A small helical protein that docks here has to satisfy two kinds of surface at once. The site mixes greasy side chains with positive and negative charges, so a binder must bury the former without leaving the latter unpaired. The target is the 2-oxoglutarate dehydrogenase E1 component/KDG C-terminal domain-containing protein from Ecdysozoa, possibly a single domain of it. Everything here is computed, not measured: a structure prediction model supplies the poses, and its confidence in the interface decides each outcome.

Target sequence: MCRSYLLRHPLARSSIESFLTGTSFQRVGVEEGKASENPANVKRVVFCSGKVYYDILLERKKRGLEADVALARVEQISPFPYDLLIQECNKYSNADIIWAQEEHKNMGAWTFIQPRFLSFLKKSNRGIIYAGRKPSASPATGNKFIHQKEQAEMLEAILVKPVN
Starting minibinder, 87 residues: QEEKIKKAKAFLKERQEYSDIFEDAIDYLREEIERIARKLEEDDDDDDESEENLRKMKALIADIVYLEEILQRLKEETRRTLRRMLA

Modelled complex:
Amino acid sequence: MCRSYLLRHPLARSSIESFLTGTSFQRVGVEEGKASENPANVKRVVFCSGKVYYDILLERKKRGLEADVALARVEQISPFPYDLLIQECNKYSNADIIWAQEEHKNMGAWTFIQPRFLSFLKKSNRGIIYAGRKPSASPATGNKFIHQKEQAEMLEAILVKPVN
Amino acid sequence: QEEKIKKAKAFLKERQEYSDIFEDAIDYLREEIERIARKLEEDDDDDDESEENLRKMKALIADIVYLEEILQRLKEETRRTLRRMLA
């Protein structure tokens, strides 16, 4: 028995996704601002989940990068929204693809999402770039000023600097 | 007539490009599953790493099932749309 849309449903929200499945449920909040108006000019497409989305959104505006940086929020990573992410990556064909997170690289979602992004990026000679706090043996500090500096460095890496 | 055929060919090419991407993703994930399965066969210890690898493999299998369903629907909708475009 294969009423498959009932078993795997909530993943069809793009124009091609709506065409494929007919569901209205969304798992990715795609870019709807200035960057989406001229996708070929976009330098970075940034994917993230959780509250860091709002920090990136505000900093992008502060820096005047709304046309250069597309921002997409992954609402749920399981089941992984392949179809929506493929569409967003293809839309910004000239952009570096960035995964942004507040957690250090060795914590958080990076190790889950990287192989899944690579599954559909590998043959197009595109990769996915981690941008966030650097790998660390120390958890986040309790010092407010160090935390603010680390956050500023994180946002700089996400929006302007190449990351390793 | 000829405009319909041109539009249908462009549509089919676009849909084939997406279909190829989904198929490549499935193949990639199958290779990852095979790699993890070999690790599980070589590791006789029932430890936390083995449990995590089993969990990873189950999640990748679920991803493949989801991708196969999307791919099947893409092919069906492509066929239906082509019929409408050429009618």
């Amino acid at each position: 028995m294969c009423r498959s849309y009932l078993l795997r449903h909530p993943l069809a929200r793009s124009s091609i996704e709506s065409f494929l499945t007919g569901t209205s449920f969304q798992r990715v909040g795609v870019e709807e601002g200035k960057a989406s108006e001229n996708p070929a000019n976009v330098k970075r497409v940034v994917f993230c989940s959780g509250k860091v989305y709002y920090d990136i959104l505000l900093e992008r505006k502060k820096r005047g990068l709304e046309a250069d940086v597309a921002l997409a929020r992954v609402e749920q990573i399981s089941p992984f929204p392949y179809d929506l992410l493929i569409q967003e990556c293809n839309k910004y064909s000239n952009a570096d693809i960035i995964w942004a997170q507040e957690e250090h690289k060795n914590m958080g979602a990076w190790t889950f999402i990287q192989p899944r992004f690579l599954s559909f990026l590998k043959k197009s000679n595109r990769g996915i770039i981690y941008a966030g706090r650097k790998p660390s043996a120390s958890p986040a500090t309790g010092n407010k000023f160090i935390h603010q500096k680390e956050q500023a460095e994180m946002l700089e890496a996400i929006l302007v600097k190449p990351v390793n | 007539q000829e405009e319909k055929i041109k539009k249908a060919k462009a549509f089919l090419k676009e849909r084939q490009e997406y279909s190829d991407i989904f198929e490549d993703a499935i193949d990639y994930l199958r290779e990852e599953i095979e790699r993890i399965a070999r690790k599980l066969e070589e590791d006789d210890d029932d430890d936390d790493e083995s449990e995590e690898n089993l969990r990873k493999m189950k999640a990748l299998i679920a991803d493949i099932v989801y991708l196969e369903e999307i791919l099947q629907r893409l092919k069906e909708e492509t066929r239906r749309t082509l019929r409408r475009m050429l009618a």

Two binder helices face the target. On helix 1, the binder's Tyr18, Ile21 and Phe22 lie against the target's Ile86, with Phe22 also on Asp83. Further along, Asp24 forms a salt bridge with Lys123, Ala25 and Leu29 sit on Ser119, and Tyr28 covers Leu118, Ser119 and Lys122. On helix 2, Asp63 hydrogen-bonds to Tyr82 and pairs with Arg116, Tyr66 and Leu67 touch Tyr82, and Ile70 rests on Asp83. Each variant below is compared with the incumbent, the best design so far, which at first is this one.

The first variant puts valine in place of Glu14 and tyrosine in place of Leu60. Glu14 has no lasting contact with the target, and Leu60 only grazes Arg116. The modelled interaction gets stronger, and this variant becomes the incumbent. Val14 still touches nothing, while Tyr60 lies firmly against Arg116; the pose shifts, and Tyr18 leaves Gln87. The larger aromatic side chain probably covers Arg116 better, though the two replacements are not separated.

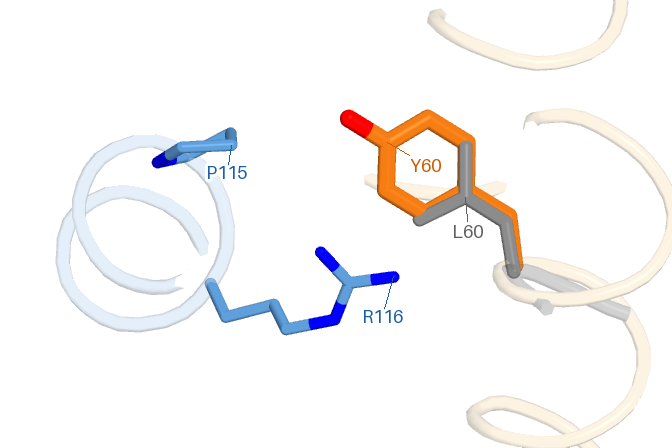
Tyrosine in place of Leu60, with the old side chain in gray, the new one in orange and the target's Pro115 and Arg116 in blue. The close-ups each come from a single predicted structure, whose polar contacts are dashed; some don't hold up in repeat predictions, and the text doesn't count them.

Next come threonine in place of Ala25, which sits on Ser119 and Phe120, and isoleucine in place of Leu67, which covers Tyr82. Predicted affinity is essentially unchanged, so the incumbent stays. Thr25 keeps both contacts and adds Tyr82, and Ile67 still covers Tyr82. Both changes are modest in size and leave the greasy contacts in place, which probably explains the level result.

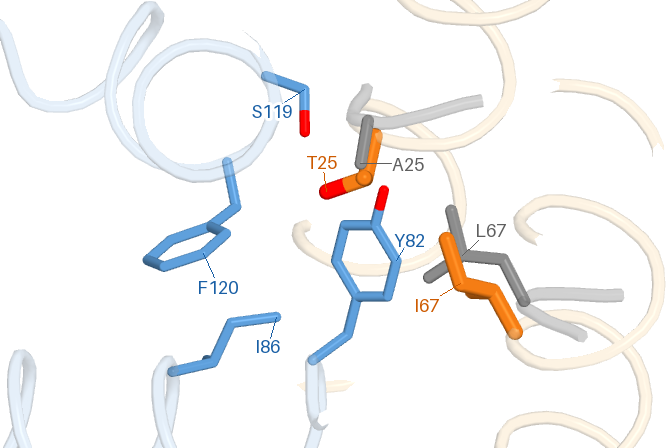
Threonine in place of Ala25 and isoleucine in place of Leu67, near the target's Tyr82, Ile86, Ser119 and Phe120.

Another variant has proline in place of Ile21, which packs against Ile86, and arginine in place of Tyr28, which spans Leu118, Ser119 and Lys122. It ranks far worse, and the incumbent is kept. Pro21 still reaches Ile86, but Arg28 loses Leu118 and brings its positive charge close to Lys122. The pose shifts, Tyr18 loses Ile86, and the backbones of Ala25 and the target's Ser119 form a hydrogen bond. Proline's disruption of a helix and the repulsion of like charges are both likely causes, and this pairing cannot divide the blame.

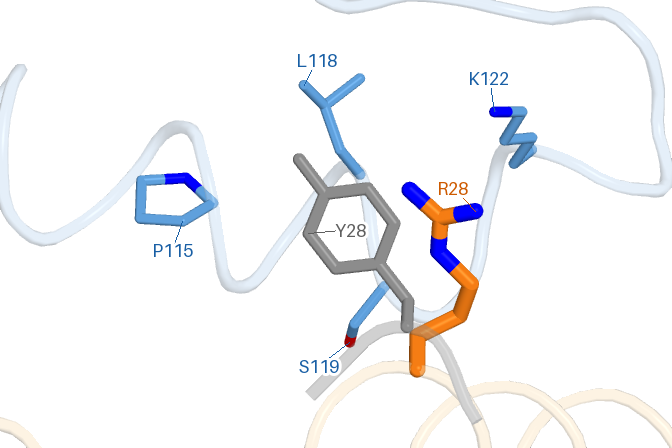
Arginine in place of Tyr28, near the target's Pro115, Leu118, Ser119 and Lys122.

Tyrosine in place of Phe22 is combined with tryptophan in place of Ala59. Phe22 packs on Asp83 and Ile86; Ala59 makes only slight contact with Arg116. This variant ranks level with the incumbent, which is retained. Tyr22 holds both of the old contacts, Trp59 reaches Phe112, and Tyr18 regains Gln87, but Asp63 loses its hydrogen bond to Tyr82 and Tyr66 its own to Asp83. Perhaps these gains and losses offset one another.

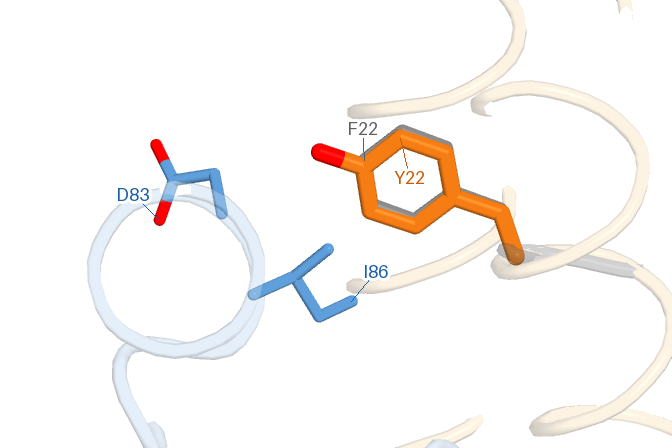
Tyrosine in place of Phe22, near the target's Asp83 and Ile86.

On helix 2, methionine in place of Leu67 is paired with asparagine in place of Ile70; the old residues pack on Tyr82 and Asp83 respectively. The modelled interaction gets weaker, and the incumbent stands. Met67 stays on Tyr82, but Asn70 has no lasting contact. The pose shifts, and Tyr18 gains packing and a hydrogen bond to Gln87, plus a hydrogen bond to the backbone of Asp83. These do not make up the difference, perhaps because a polar amide replaces a greasy side chain at position 70.

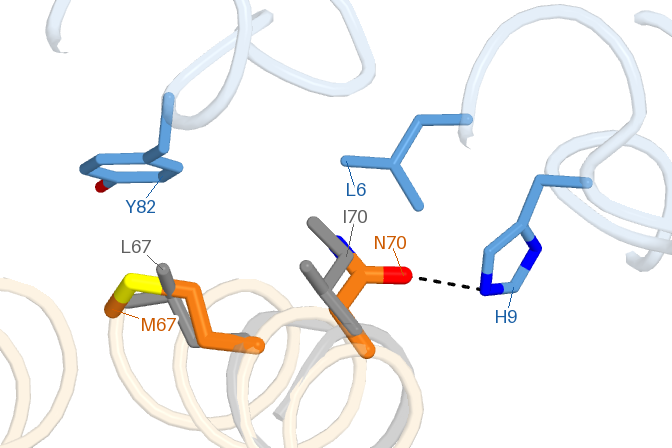
Methionine in place of Leu67 and asparagine in place of Ile70, with the old binder laid onto the new pose and the target's Leu6, His9 and Tyr82 drawn.

The following variant carries glutamate in place of Asp24, the partner of Lys123, and glycine in place of Leu67, which covers Tyr82. Its predicted affinity is far lower, and the incumbent is unchanged. The model does not settle on a pose it trusts, so no new contacts can be read. Glycine takes away the whole side chain facing Tyr82, a plausible part of the loss, but the longer acid at position 24 may share in it.

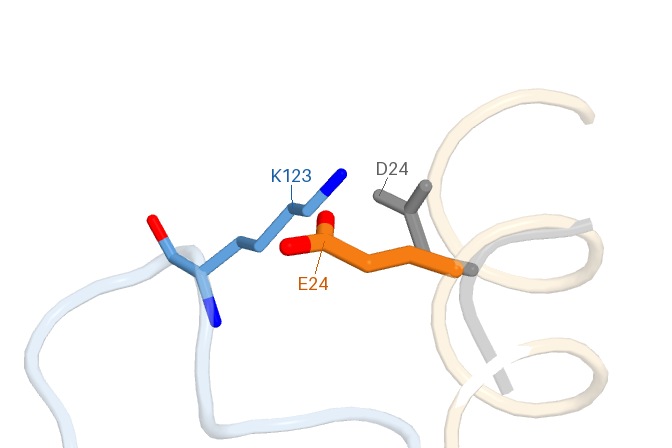
Glutamate in place of Asp24, laid onto the earlier design's pose, with the target's Lys123.

Back on helix 1, phenylalanine takes the place of Tyr18 and threonine the place of Ile21. Both old residues pack on Ile86. The pair makes no real difference to the ranking, and the incumbent remains. Phe18 touches Ile86 and Gln87, while Thr21 touches Ile86 and Phe120. The hydroxyl of Tyr18 therefore seems dispensable in this combination, since the aromatic ring keeps its contact without it.

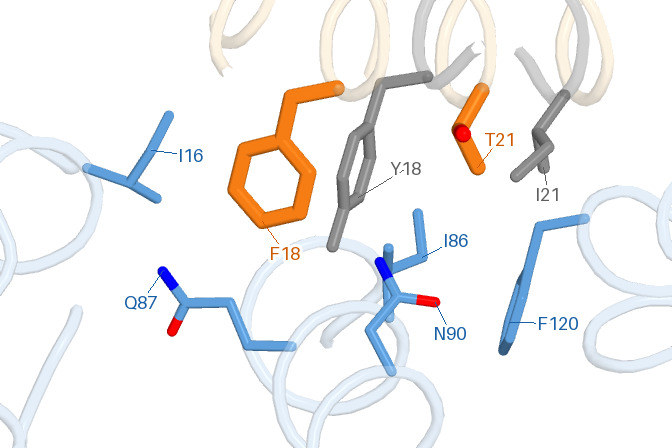
Phenylalanine in place of Tyr18 and threonine in place of Ile21, near the target's Ile16, Ile86, Gln87, Asn90 and Phe120.

Glutamate now stands in place of Asp63, which hydrogen-bonds to Tyr82 and forms a salt bridge with Arg116, and phenylalanine in place of Leu67, which packs on Tyr82. This variant ranks far worse, leaving the incumbent as it was. No trustworthy pose emerges, so the contacts cannot explain the drop. Both new side chains are bulkier than the old ones, and crowding is one possibility.

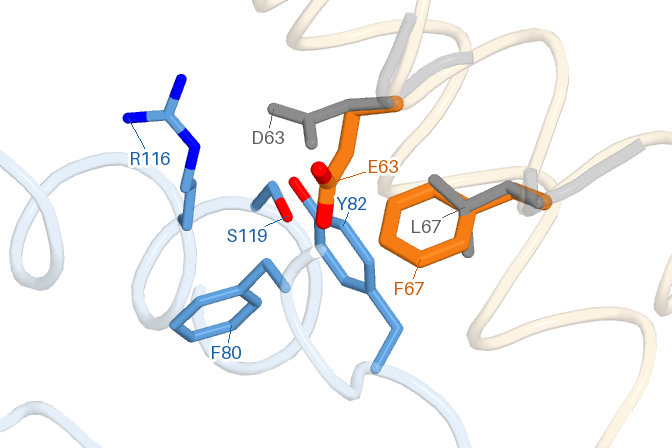
Glutamate in place of Asp63 and phenylalanine in place of Leu67, laid onto the earlier design's pose, with the target's Phe80, Tyr82, Arg116 and Ser119.

Leucine in place of Phe22 accompanies glycine in place of Ala25. The phenylalanine lies on Asp83 and Ile86, the alanine on Ser119 and Phe120. The modelled interaction gets much weaker, and the incumbent holds. Again the predicted pose is too uncertain to read. Leucine lacks the aromatic ring and glycine lacks any side chain, so lost contact surface is a reasonable suspicion, with neither replacement singled out.

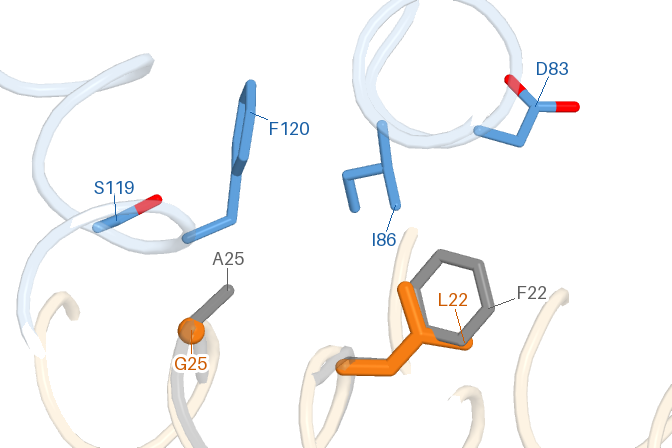
Leucine in place of Phe22 and glycine in place of Ala25, laid onto the earlier design's pose, with the target's Asp83, Ile86, Ser119 and Phe120.

Here leucine returns in place of Tyr60, which packs on Arg116, together with glutamate in place of Asp63, which bonds to Tyr82 and Arg116. Predicted affinity is far lower, so the incumbent is not replaced. Leu60 only skims Arg116. Glu63 keeps the hydrogen bond and the salt bridge and adds Pro79, yet the pose shifts: Ala25 exchanges Ser119 and Phe120 for Tyr82, Tyr28 exchanges Leu118 for Pro115, and Ile21 gains Phe120. The smaller leucine probably covers Arg116 less well, but the longer acid may also contribute.

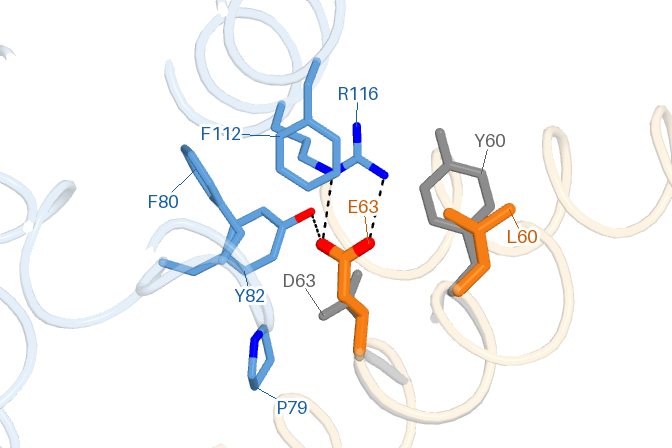
Leucine in place of Tyr60 and glutamate in place of Asp63, with the old binder laid onto the new pose and the target's Pro79, Phe80, Tyr82, Phe112 and Arg116 drawn.

The same glutamate in place of Asp63 also appears with methionine in place of Tyr28, the residue that covers Leu118, Ser119 and Lys122. This variant ranks worse, and the incumbent carries on. Met28 finds no steady contact, whereas Glu63 retains its hydrogen bond to Tyr82 and its salt bridge with Arg116. In the shifted pose Ile21 trades Ile86 for Phe120, Phe22 leaves Asp83 and Asp24 no longer packs on Lys123, while Tyr66 gains Arg27 and Phe80. Losing the aromatic ring at position 28 is a likely factor.

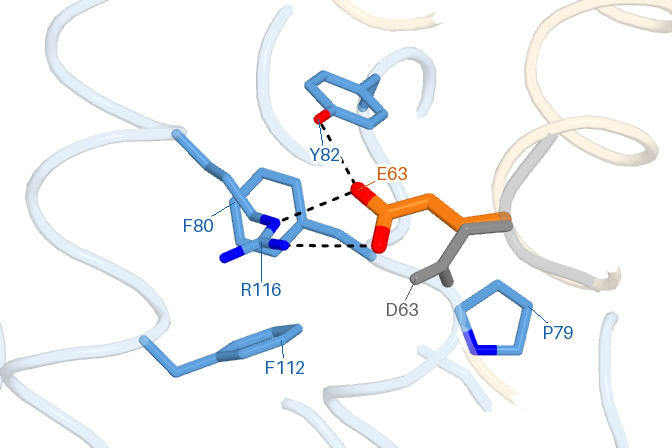
Glutamate in place of Asp63, with the old binder laid onto the new pose and the target's Pro79, Phe80, Tyr82, Phe112 and Arg116 drawn.

Alanine in place of Asp24 removes the partner of Lys123, and glutamine in place of Leu29 changes a greasy residue that packs on Ser119. The variant ranks far worse, and the incumbent survives. Ala24 makes only faint contact with Ser119 and Lys123. Gln29 hydrogen-bonds to Tyr82 and Ser119, but Tyr28 loses Lys122. Alanine has no charge to offer Lys123, which probably matters, though the polar residue at position 29 could also do harm.

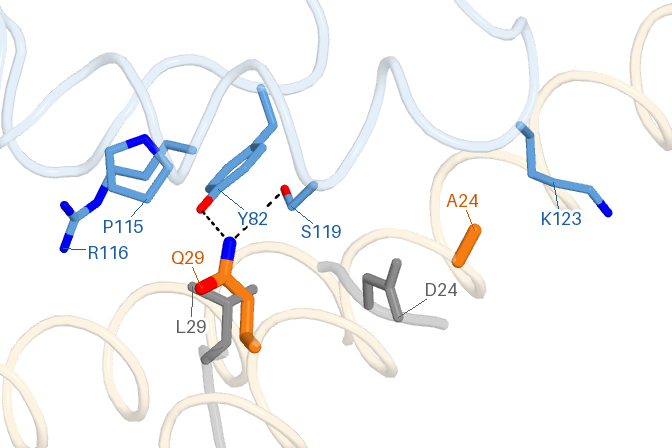
Alanine in place of Asp24 and glutamine in place of Leu29, near the target's Tyr82, Pro115, Arg116, Ser119 and Lys123.

Arginine in place of Phe22, which packs on Asp83 and Ile86, is tried with glutamate in place of Asp24, the partner of Lys123. The modelled interaction becomes much weaker; the incumbent stays in place. Arg22 forms a salt bridge with Asp83 but gives up Ile86, and Glu24 packs on Lys123 without the salt bridge. The pose shifts, Tyr18 also loses Ile86, and Glu69 settles on Ile16. One new charge pair seems not to compensate for the lost aromatic ring and the lost salt bridge.

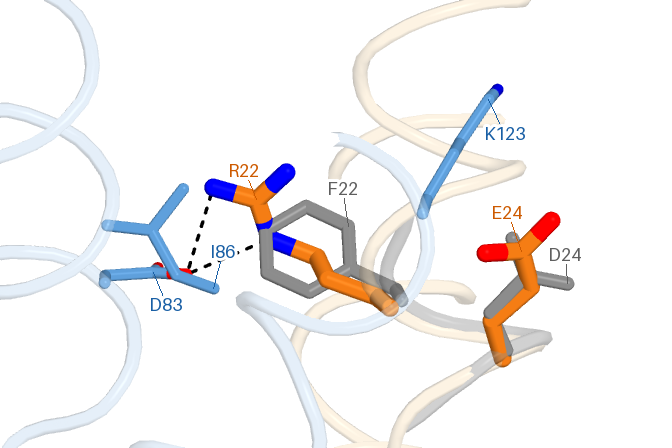
Arginine in place of Phe22 and glutamate in place of Asp24, with the old binder laid onto the new pose and the target's Asp83, Ile86 and Lys123 drawn.

Tyrosine in place of Phe22 comes back, now with leucine in place of Ile70. Phe22 packs on Asp83 and Ile86, and Ile70 on Asp83. This variant ranks better and becomes the new incumbent. Both positions keep their contacts, Tyr18 gains Gln87 and Ile21 gains Phe120, while Tyr66 loses its packing on Tyr82 and its hydrogen bond to Asp83. The contacts do not clearly explain the gain, and neither replacement can claim it alone.

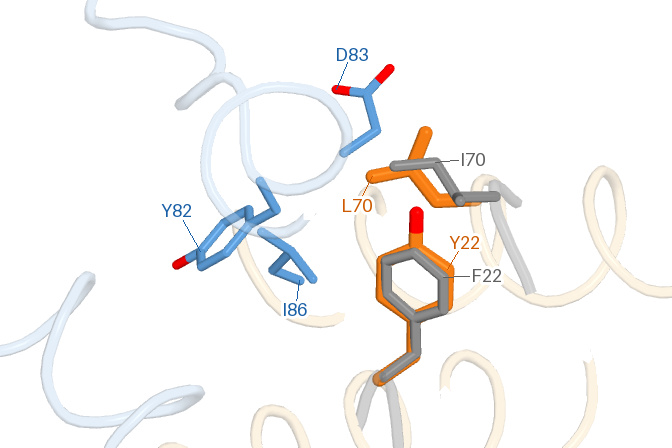
Tyrosine in place of Phe22 and leucine in place of Ile70, near the target's Tyr82, Asp83 and Ile86.

From this incumbent, threonine replaces Ala25, which touches Ser119 and Phe120, and asparagine replaces Leu70, which packs on Asp83. Predicted affinity is lower, and the incumbent is kept. Thr25 holds its contacts and adds Tyr82, and Asn70 still touches Asp83. Tyr66 gains Pro81, Tyr82 and a hydrogen bond to Asp83, but Ile21 loses Phe120, Tyr28 loses Leu118 and Leu29 loses Ser119. A polar side chain at position 70 again looks like a plausible cause.

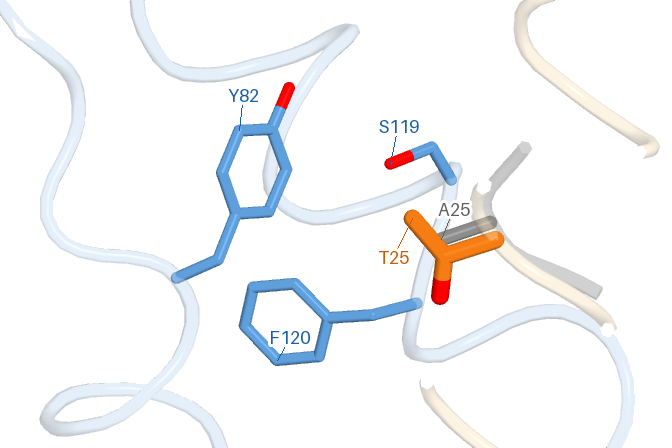
Threonine in place of Ala25, near the target's Tyr82, Ser119 and Phe120.

Phenylalanine in place of Tyr60, which packs on Pro115 and Arg116, joins glycine in place of Asp63, which binds Tyr82 and Arg116. The variant ranks far worse, and the incumbent persists. No reliable pose results. Glycine has no acid to pair with Arg116, a probable contributor, while the effect of removing the hydroxyl at position 60 remains unresolved.

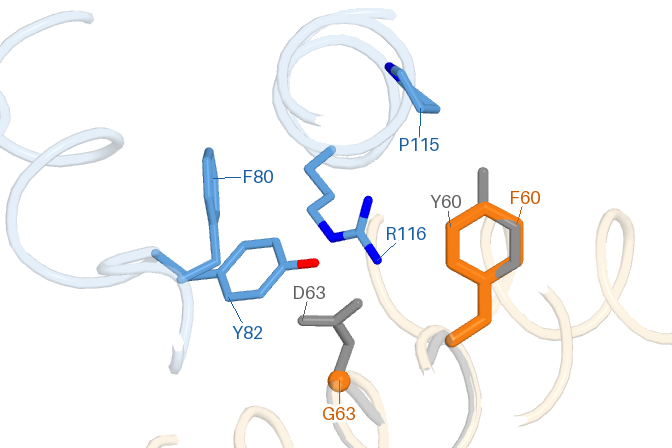
Phenylalanine in place of Tyr60 and glycine in place of Asp63, laid onto the earlier design's pose, with the target's Phe80, Tyr82, Pro115 and Arg116.

Two larger side chains enter helix 1: glutamine in place of Ala25, which touches Ser119 and Phe120, and phenylalanine in place of Leu29, which touches Ser119. The modelled interaction gets far weaker, and the incumbent is unaltered. Gln25 hydrogen-bonds to Ser119 and packs on Tyr82; Phe29 packs on Tyr82 and Arg116. Asp63 gains a hydrogen bond to the backbone of Phe80 and Tyr66 one to Asp83, but the pose shifts, Tyr18 loses Gln87, and Ile21 and Tyr22 lose Ile86. The added bulk probably pushes the helix out of its earlier fit.

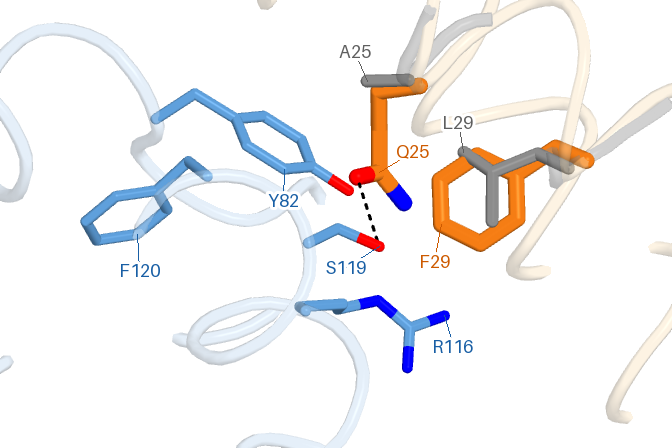
Glutamine in place of Ala25 and phenylalanine in place of Leu29, with the old binder laid onto the new pose and the target's Tyr82, Arg116, Ser119 and Phe120 drawn.

Leucine in place of Ala59, which barely meets Arg116, is combined with glutamate in place of Leu67, which packs on Tyr82. This one ranks far worse, and the incumbent again goes forward. Leu59 has no lasting contact. Glu67 packs on and hydrogen-bonds to Tyr82, and forms a salt bridge with Arg116, but the binder adopts a different pose. A charge at a position that otherwise covers Tyr82 with greasy surface is a likely problem, and the new polar contacts do not rescue it.

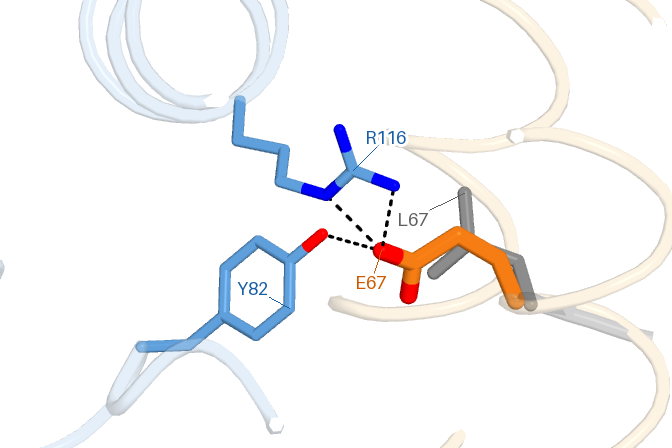
Glutamate in place of Leu67, with the old binder laid onto the new pose and the target's Tyr82 and Arg116 drawn.

The best design therefore carries Val14, Tyr22, Tyr60 and Leu70. It ranks far better than the starting design, with a confidently predicted interface. Tyr60 now packs on Pro115 and Arg116, and Tyr66 packs on Pro79 and hydrogen-bonds to Arg27.

Final design: QEEKIKKAKAFLKVRQEYSDIYEDAIDYLREEIERIARKLEEDDDDDDESEENLRKMKAYIADIVYLEELLQRLKEETRRTLRRMLA

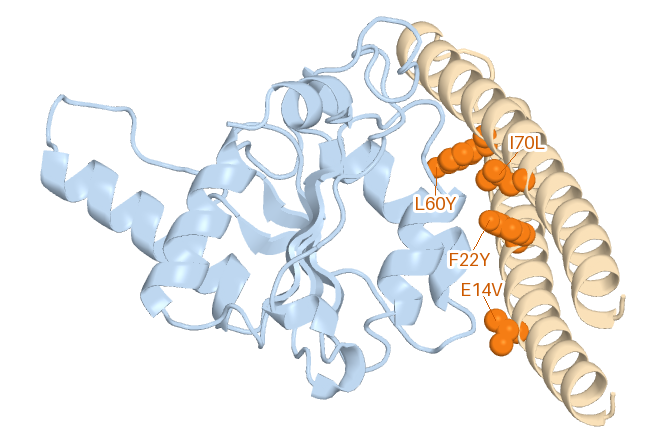
The whole final complex, with the target in pale blue, the binder in pale orange and the side chains that differ from the start as orange spheres.

The predictions favor a binder that covers the greasy patches with well-fitted side chains and places acids beside the target's positive charges. On helix 1, an aromatic residue suits position 18, and either phenylalanine or tyrosine serves at position 22; leucine and arginine there accompany large losses. Position 21 tolerates threonine alongside Phe18, but proline is best avoided. Position 25 accepts alanine or, in one pairing, threonine, while glycine and glutamine coincide with poor results. Tyrosine at position 28 and leucine at position 29 are the safest choices seen.

Aspartate is favored at position 24, facing Lys123, and at position 63, facing Tyr82 and Arg116. Glutamate falls short at both in every pairing tried, even when its contacts at position 63 survive, so charge alone is not enough; because other residues change each time, its own cost stays uncertain. On helix 2, tyrosine suits position 60, leucine or isoleucine position 67, and a greasy residue, leucine in the best design, position 70. Asparagine at position 70 accompanies a loss twice. A new hydrogen bond or salt bridge is a poor bargain here if it costs greasy contact or moves the helices.